Designing a binder around Leu47 of a helix-turn-helix regulator

Leu47 is a greasy residue at the start of a helix on the target, a helix-turn-helix transcriptional regulator from Bacillus infantis. Beside it, a loop carries Arg43, Asn44, Pro45 and Gly46. Farther along lie Lys48, Thr49 and Asp55, and the helix bearing Arg62 and Ile65 closes the site. Proteins of this family typically bind DNA.

The binder is a 79-residue minibinder whose first and third helices make most of the contacts. Each variant was built on the best design so far, the parent, and replaced it only if it ranked higher. Structures and rankings alike were computed by a model that judges predicted interfaces; nothing here was measured.

Target sequence: MKLNQKRDYLRSRRKKRGLTQKQVADCLSISRELYAKIEGGTRNPGLKTAVKIADFFSIDVRKLIK

Starting binder: HNPSPEEEEEDEFRNFVLFLKALKKIKANPQPKEVERIIDEFIREVVRRRRAKGYSKKKIKKAAKESLELAKRVVKKLQ

Folding the sequences together gives this model.
């Protein structure tokens, strides 16, 4: 798996909704740190977290692994 | 064994990778028995990996149940 690839599409969708990283994390019942690292590309999500993010932003879950 | 939240998320990442491999086996308009078999294989691997790491039976059962529900939901969405 390739790390260090920012997930700018998540940031864009989050900002269009006017949400902070904390607000998204709270909605998904995950830590703000975990969400921030996933959005920033320094960490990959687990399956449960990936499905939550994909559903929240209406994206294909397969996009989150890379 | 009592995994930290970070360790659990890493094991859930392994589940994600395994699930994507399972999805690659599912063709457009698949037979229901084949989808069921592929999902079963995925769940067995989730259980096997956690058992090998020493997770409690309770945590293994929870992970298997959650993974099964997530897999069914995602596969239904793709059909």
């Amino acid at each position: 798996m390739k790390l260090n690839q920012k997930r700018d599409y998540l940031r864009s969708r989050r900002k269009k909704r006017g949400l902070t990283q904390k607000q998204v994390a709270d909605c998904l019942s995950i830590s703000r740190e975990l969400y921030a690292k996933i959005e920033g590309g320094t960490r990959n999500p687990g399956l449960k977290t990936a499905v939550k993010i994909a559903d929240f932003f209406s994206i294909d879950v397969r996009k989150l692994i890379k | 064994h009592n995994p930290s939240p970070e360790e659990e998320e890493e094991d859930e990442f392994r589940n994600f990778v395994l699930f994507l491999k399972a999805l690659k086996k599912i063709k457009a308009n698949p037979q229901p028995k084949e989808v069921e078999r592929i999902i079963d294989e995925f769940i067995r691997e989730v259980v096997r990996r956690r058992r090998a790491k020493g997770y409690s039976k309770k945590k293994i059962k929870k992970a298997a149940k959650e993974s099964l529900e997530l897999a069914k939901r995602v596969v239904k969405k793709l059909q």

In the starting model, the binder's Glu9 hydrogen-bonded to Thr49 and to the backbone of Gly46, Phe16 sat among Leu47, Ala50 and Ile65, and Arg73 and Lys77 formed salt bridges with Asp55.

1. The first variant put isoleucine in place of Phe19, on helix 1. It ranked higher than the parent and was carried forward. Phe19 had rested against the target's Leu47, and Ile19 did the same. Elsewhere, the binder's Glu6 and Glu10 gained salt bridges with Arg43. A smaller, non-aromatic side chain was probably enough to cover Leu47.

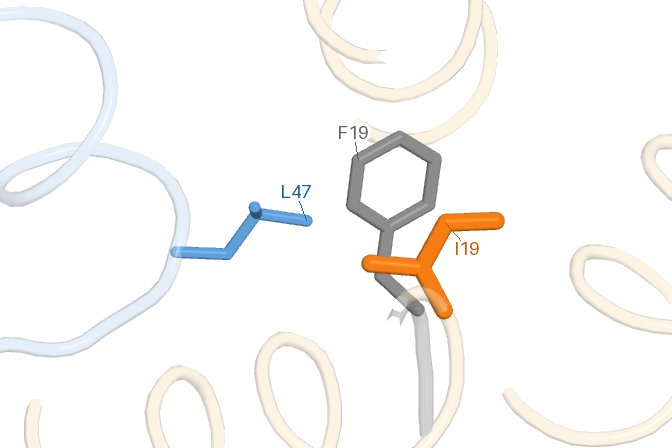
Isoleucine in place of Phe19, beside the target's Leu47, with the old side chain gray, the new one orange and the target blue. Throughout, dashed lines are the polar contacts of just the one model drawn; the text goes by what most predictions agree on, which may be fewer bonds.

2. Next came methionine in place of Phe13 together with phenylalanine in place of Leu20, both on helix 1. The predicted affinity was far lower, and the parent stayed. Phe13 had touched the target's Asn44 and Ile65, while Leu20 lay against Arg62 and Ile65. The model gave no trustworthy interface for the variant. All four side chains are hydrophobic, so size and shape near Ile65 may have mattered, but the two edits cannot be separated.

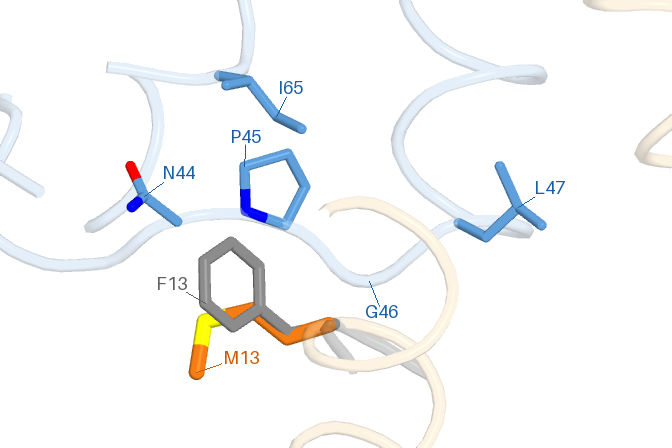
Methionine in place of Phe13, with the target's Asn44, Pro45, Gly46, Leu47 and Ile65.

3. This variant combined glycine in place of Glu9 with isoleucine in place of Leu20. It was far inferior by the score and was dropped. Glu9 had hydrogen-bonded to Thr49 and to the backbone of Gly46, while also touching Leu34 and Arg43. Glycine has no side chain to make such bonds, a likely part of the loss. Leu20 had covered Arg62 and Ile65, and its replacement may have contributed too; the new interface was too uncertain to read.

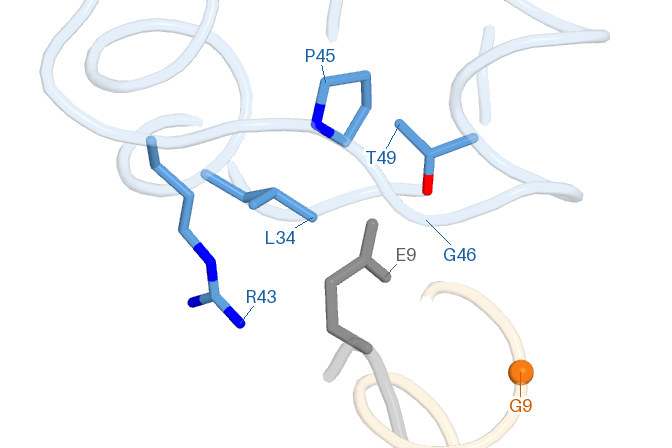
Glycine in place of Glu9, laid onto the earlier design's pose, near the target's Leu34, Arg43, Pro45, Gly46 and Thr49.

4. Glutamine in place of Glu12 was paired with phenylalanine in place of Asn15. The variant ranked far lower, so neither edit was kept. In the parent, Glu12 touched Gly46, paired backbone to backbone with Leu47, and used its side chain to hydrogen-bond to the backbone of Lys48. Asn15 rested on Leu47. Glutamine lacks glutamate's charge but can still hydrogen-bond, so the contacts alone do not explain so large a drop.

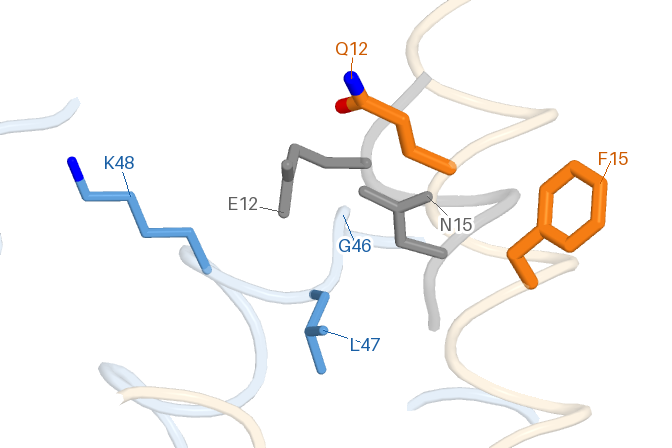
Glutamine in place of Glu12 and phenylalanine in place of Asn15, laid onto the earlier design's pose, near the target's Gly46, Leu47 and Lys48.

5. Here aspartate took the place of Glu6, near the start of helix 1, and tyrosine the place of Lys77, near the end of helix 3. Predicted affinity was higher, and both edits entered the parent. Asp6 kept the salt bridge with Arg43 and added a hydrogen bond from its own backbone. Tyr77 gave up Lys77's salt bridge with Asp55 but hydrogen-bonded to that residue and spread over Ala54, Ile59, Asp60 and Val61. That broader aromatic contact may have offset the lost charge, though the pair leaves the credit unassigned.

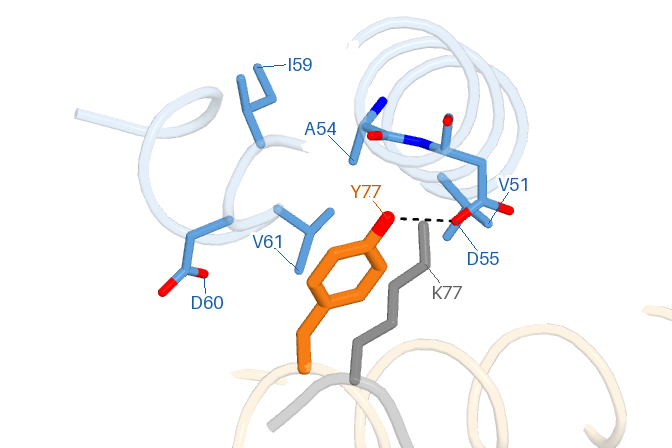
Tyrosine in place of Lys77, with the target's Val51, Ala54, Asp55, Ile59, Asp60 and Val61.

6. Serine in place of Glu10 and glutamine in place of Asn15 were tried together on helix 1. The score fell steeply, and the parent was unchanged. Glu10 had formed a salt bridge with the target's Arg43, which uncharged serine cannot do; that may have hurt. Asn15 had rested on Leu47, and glutamine is a longer version of the same amide. No dependable pose showed what either replacement did.

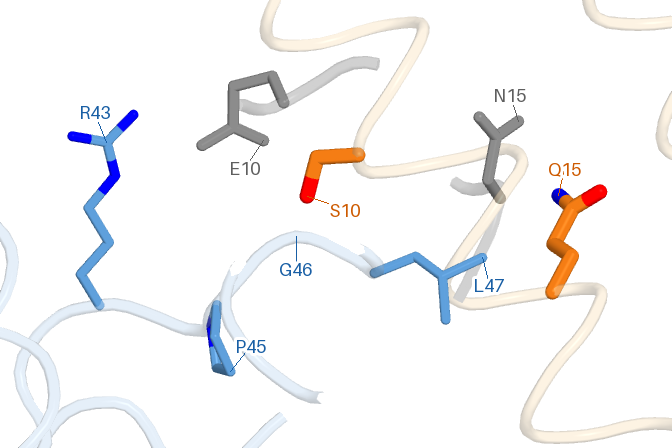
Serine in place of Glu10 and glutamine in place of Asn15, laid onto the earlier design's pose, near the target's Arg43, Pro45, Gly46 and Leu47.

7. Aspartate in place of Asn15 was joined by lysine in place of Tyr77, which restored the starting residue there. The variant was superior by the score and became the parent. Asp15 made only a marginal contact with Leu47. Lys77 recovered the salt bridge with Asp55 but lost tyrosine's wider contacts. Phe13 gained Pro45, while Glu12 lost its bond to the Lys48 backbone, Phe16 lost Gly46 and Arg73 lost Val51. On balance, the contacts do not account for the gain.

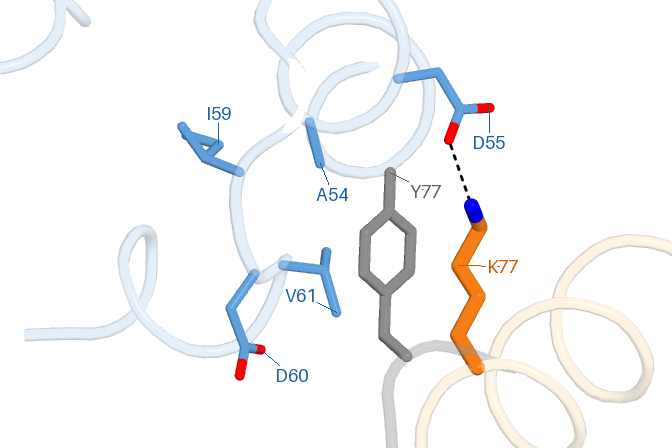
Lysine in place of Tyr77, with the target's Ala54, Asp55, Ile59, Asp60 and Val61.

8. The next variant carried serine in place of Asp6 and tyrosine in place of Glu9. It ranked far below the parent and was not kept. Asp6 had held Arg43 by a salt bridge and a backbone hydrogen bond; Ser6 had no lasting contact. Tyr9 still hydrogen-bonded to the backbone of Gly46 and added Pro45, but lost the bond to Thr49. Glu66 also lost its salt bridge with Lys48. Losing acidic charge near Arg43 probably contributed.

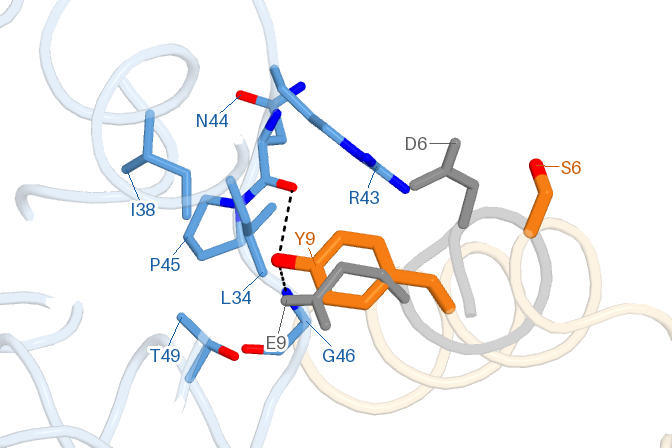
Serine in place of Asp6 and tyrosine in place of Glu9, near the target's Leu34, Ile38, Arg43, Asn44, Pro45, Gly46 and Thr49.

9. Glutamate in place of Asp6, a return to the starting residue, came with arginine in place of Lys72 on helix 3. Predicted affinity was much lower, and the parent stood. Asp6 had engaged Arg43 through both charge and backbone, whereas Lys72 had no steady contact with the target. Both edits preserved charge, and no reliable interface emerged, so the contacts offer no clear reason for the fall.

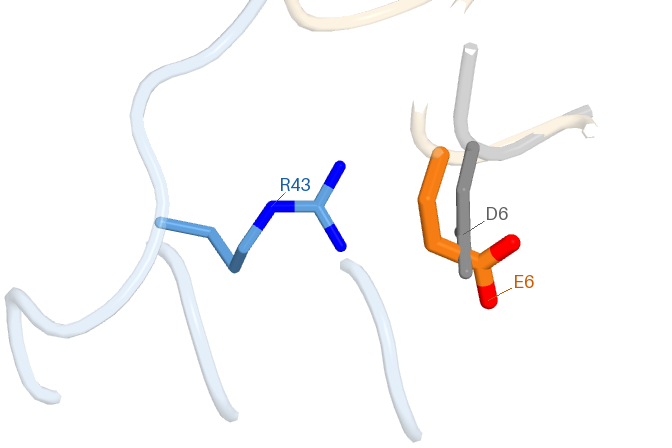
Glutamate in place of Asp6, beside the target's Arg43.

10. Tryptophan in place of Asp15 was combined with arginine in place of Lys77. This was another variant far inferior by the score, and it went no further. Asp15 had only grazed Leu47, while Lys77 had its salt bridge with Asp55. Arginine keeps the positive charge, so the bulk of tryptophan may have been the greater disturbance, but no variant tested that alone.

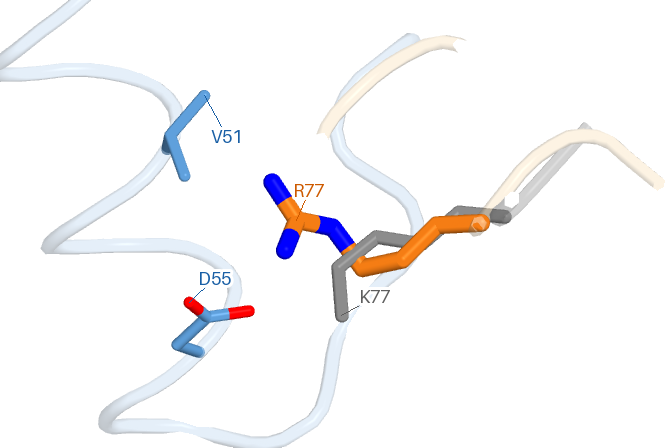
Arginine in place of Lys77, laid onto the earlier design's pose, near the target's Val51 and Asp55.

11. A single edit put isoleucine in place of Leu78, near the end of helix 3. The ranking was essentially unchanged, and the parent kept leucine. Both side chains lay against the target's Arg62. They are hydrophobic and equal in size, which probably explains why the swap made so little difference.

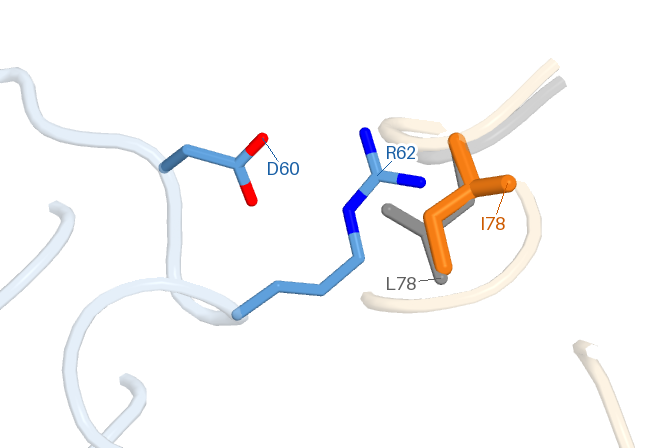
Isoleucine in place of Leu78, near the target's Asp60 and Arg62.

12. Leucine in place of Phe16 was tried with histidine in place of Arg73. The variant ranked higher, and both edits joined the parent. Leu16 kept Leu47, Ala50 and Ile65 but gave up Val61 and Leu64. His73 traded a salt bridge with Asp55 for a hydrogen bond and touched Val51. Asp6 lost its backbone bond to Arg43, and Glu9 lost its contact with that residue. The count of contacts does not explain the improvement, and the two edits remain unseparated.

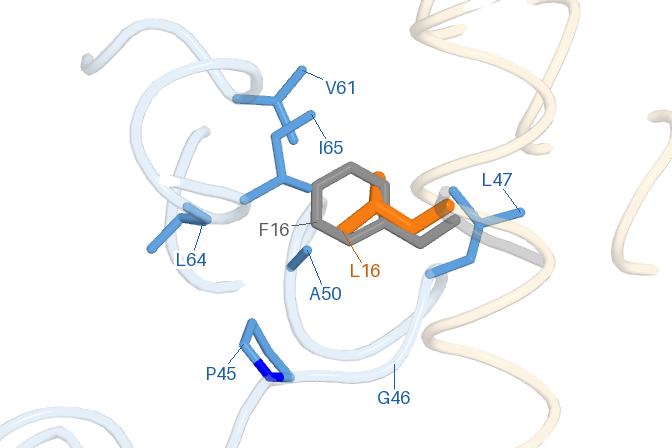
Leucine in place of Phe16, with the target's Pro45, Gly46, Leu47, Ala50, Val61, Leu64 and Ile65.

13. Tyrosine in place of Lys77 returned, this time alone. It was inferior by the score, and lysine stayed. Tyr77 hydrogen-bonded to Asp55 but did not regain the broad contacts seen in the fifth variant. On this parent, a positive charge facing Asp55 was probably worth more than a neutral hydrogen bond.

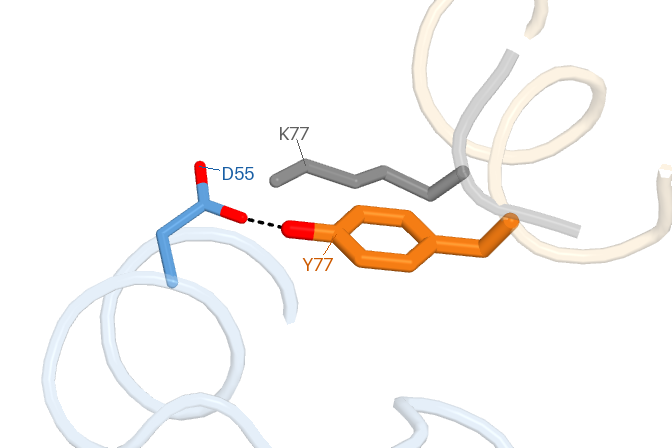
Tyrosine in place of Lys77, beside the target's Asp55.

14. Tyrosine in place of Glu9 was paired with lysine in place of Leu78. The variant was expected to bind far less well, and the parent held. Glu9 had touched Leu34 and hydrogen-bonded to Thr49 and the Gly46 backbone. Leu78 had covered Arg62, where lysine brings a like charge, a plausible source of harm. The modelled interface was too unsure to divide the blame.

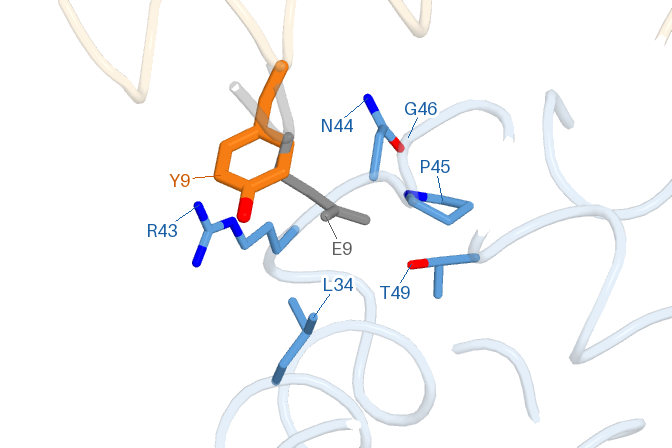
Tyrosine in place of Glu9, near the target's Leu34, Arg43, Asn44, Pro45, Gly46 and Thr49.

15. Isoleucine in place of Lys62, on helix 3, was tested by itself. The score barely moved, and the parent kept lysine. Lys62 had sat close to the target's Lys48, like charge near like, while Ile62 had no steady contact. Any relief from repulsion was apparently too small to matter.

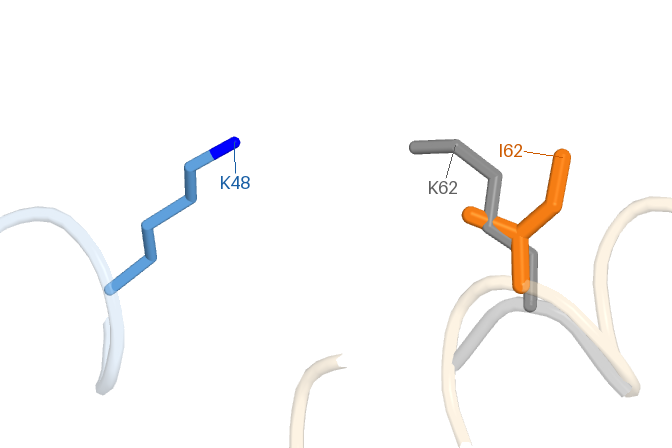
Isoleucine in place of Lys62, near the target's Lys48.

16. Leucine in place of Glu12 was combined with histidine in place of Leu78. The result ranked far lower, and neither edit was adopted. Glu12 had touched Gly46 and paired backbone to backbone with Leu47; Leu78 had lain against Arg62. The edits put a greasy side chain where an acid had been and a more polar one where leucine had been. Either change may have hurt.

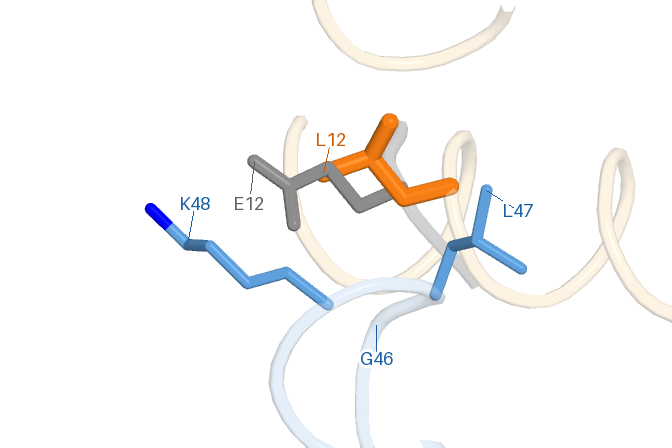
Leucine in place of Glu12, near the target's Gly46, Leu47 and Lys48.

The best design was therefore the parent set by the twelfth variant. It differed from the start by Asp6, Asp15, Leu16, Ile19 and His73, and its predicted affinity was far higher.

Final binder: HNPSPDEEEEDEFRDLVLILKALKKIKANPQPKEVERIIDEFIREVVRRRRAKGYSKKKIKKAAKESLELAKHVVKKLQ

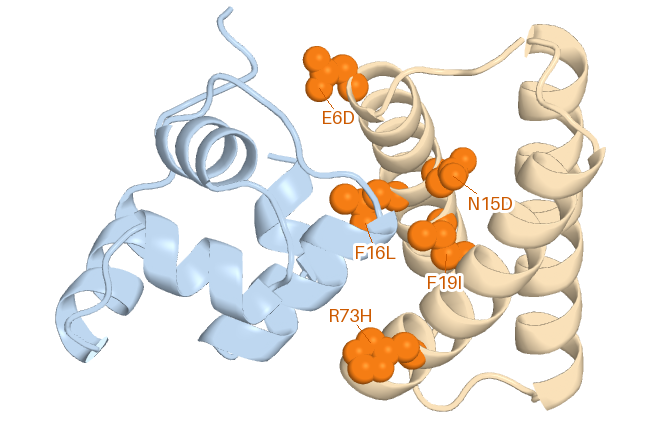
The whole final complex, with the target pale blue, the binder pale orange and the side chains that differ from the start shown as orange spheres.

What this target wants from a binder, as far as the predictions go, is a greasy center with well-placed charges around it. Around Leu47 and Ile65, they favor Phe13, Leu16 and Leu20. Leucine at 16 arrived with His73, so its own share is unknown, and the failed swaps at 13 and 20 were also paired. Isoleucine at 19 has firmer support, having ranked higher alone.

Near Arg43, Gly46 and Thr49, the predictions favor acids: Asp6, Glu9 and Glu12. Replacing Glu9 with glycine or tyrosine, or Glu12 with glutamine or leucine, always went with a large loss, though always beside another edit. Asp15 is favored over the bulkier or longer side chains tried there, with the same doubt.

Facing Asp55, Lys77 is the better-supported choice, since tyrosine alone ranked lower on the later parent; His73 adds a hydrogen bond. Near Arg62, position 78 accepts leucine or isoleucine, while lysine and histidine appeared only in variants that fell far. Position 62 seems tolerant.

The predictions therefore advise against removing acids near Arg43, placing bulk at 15, or giving up the hydrophobic cover on Arg62. Testing the paired edits one at a time would show which of these cautions hold.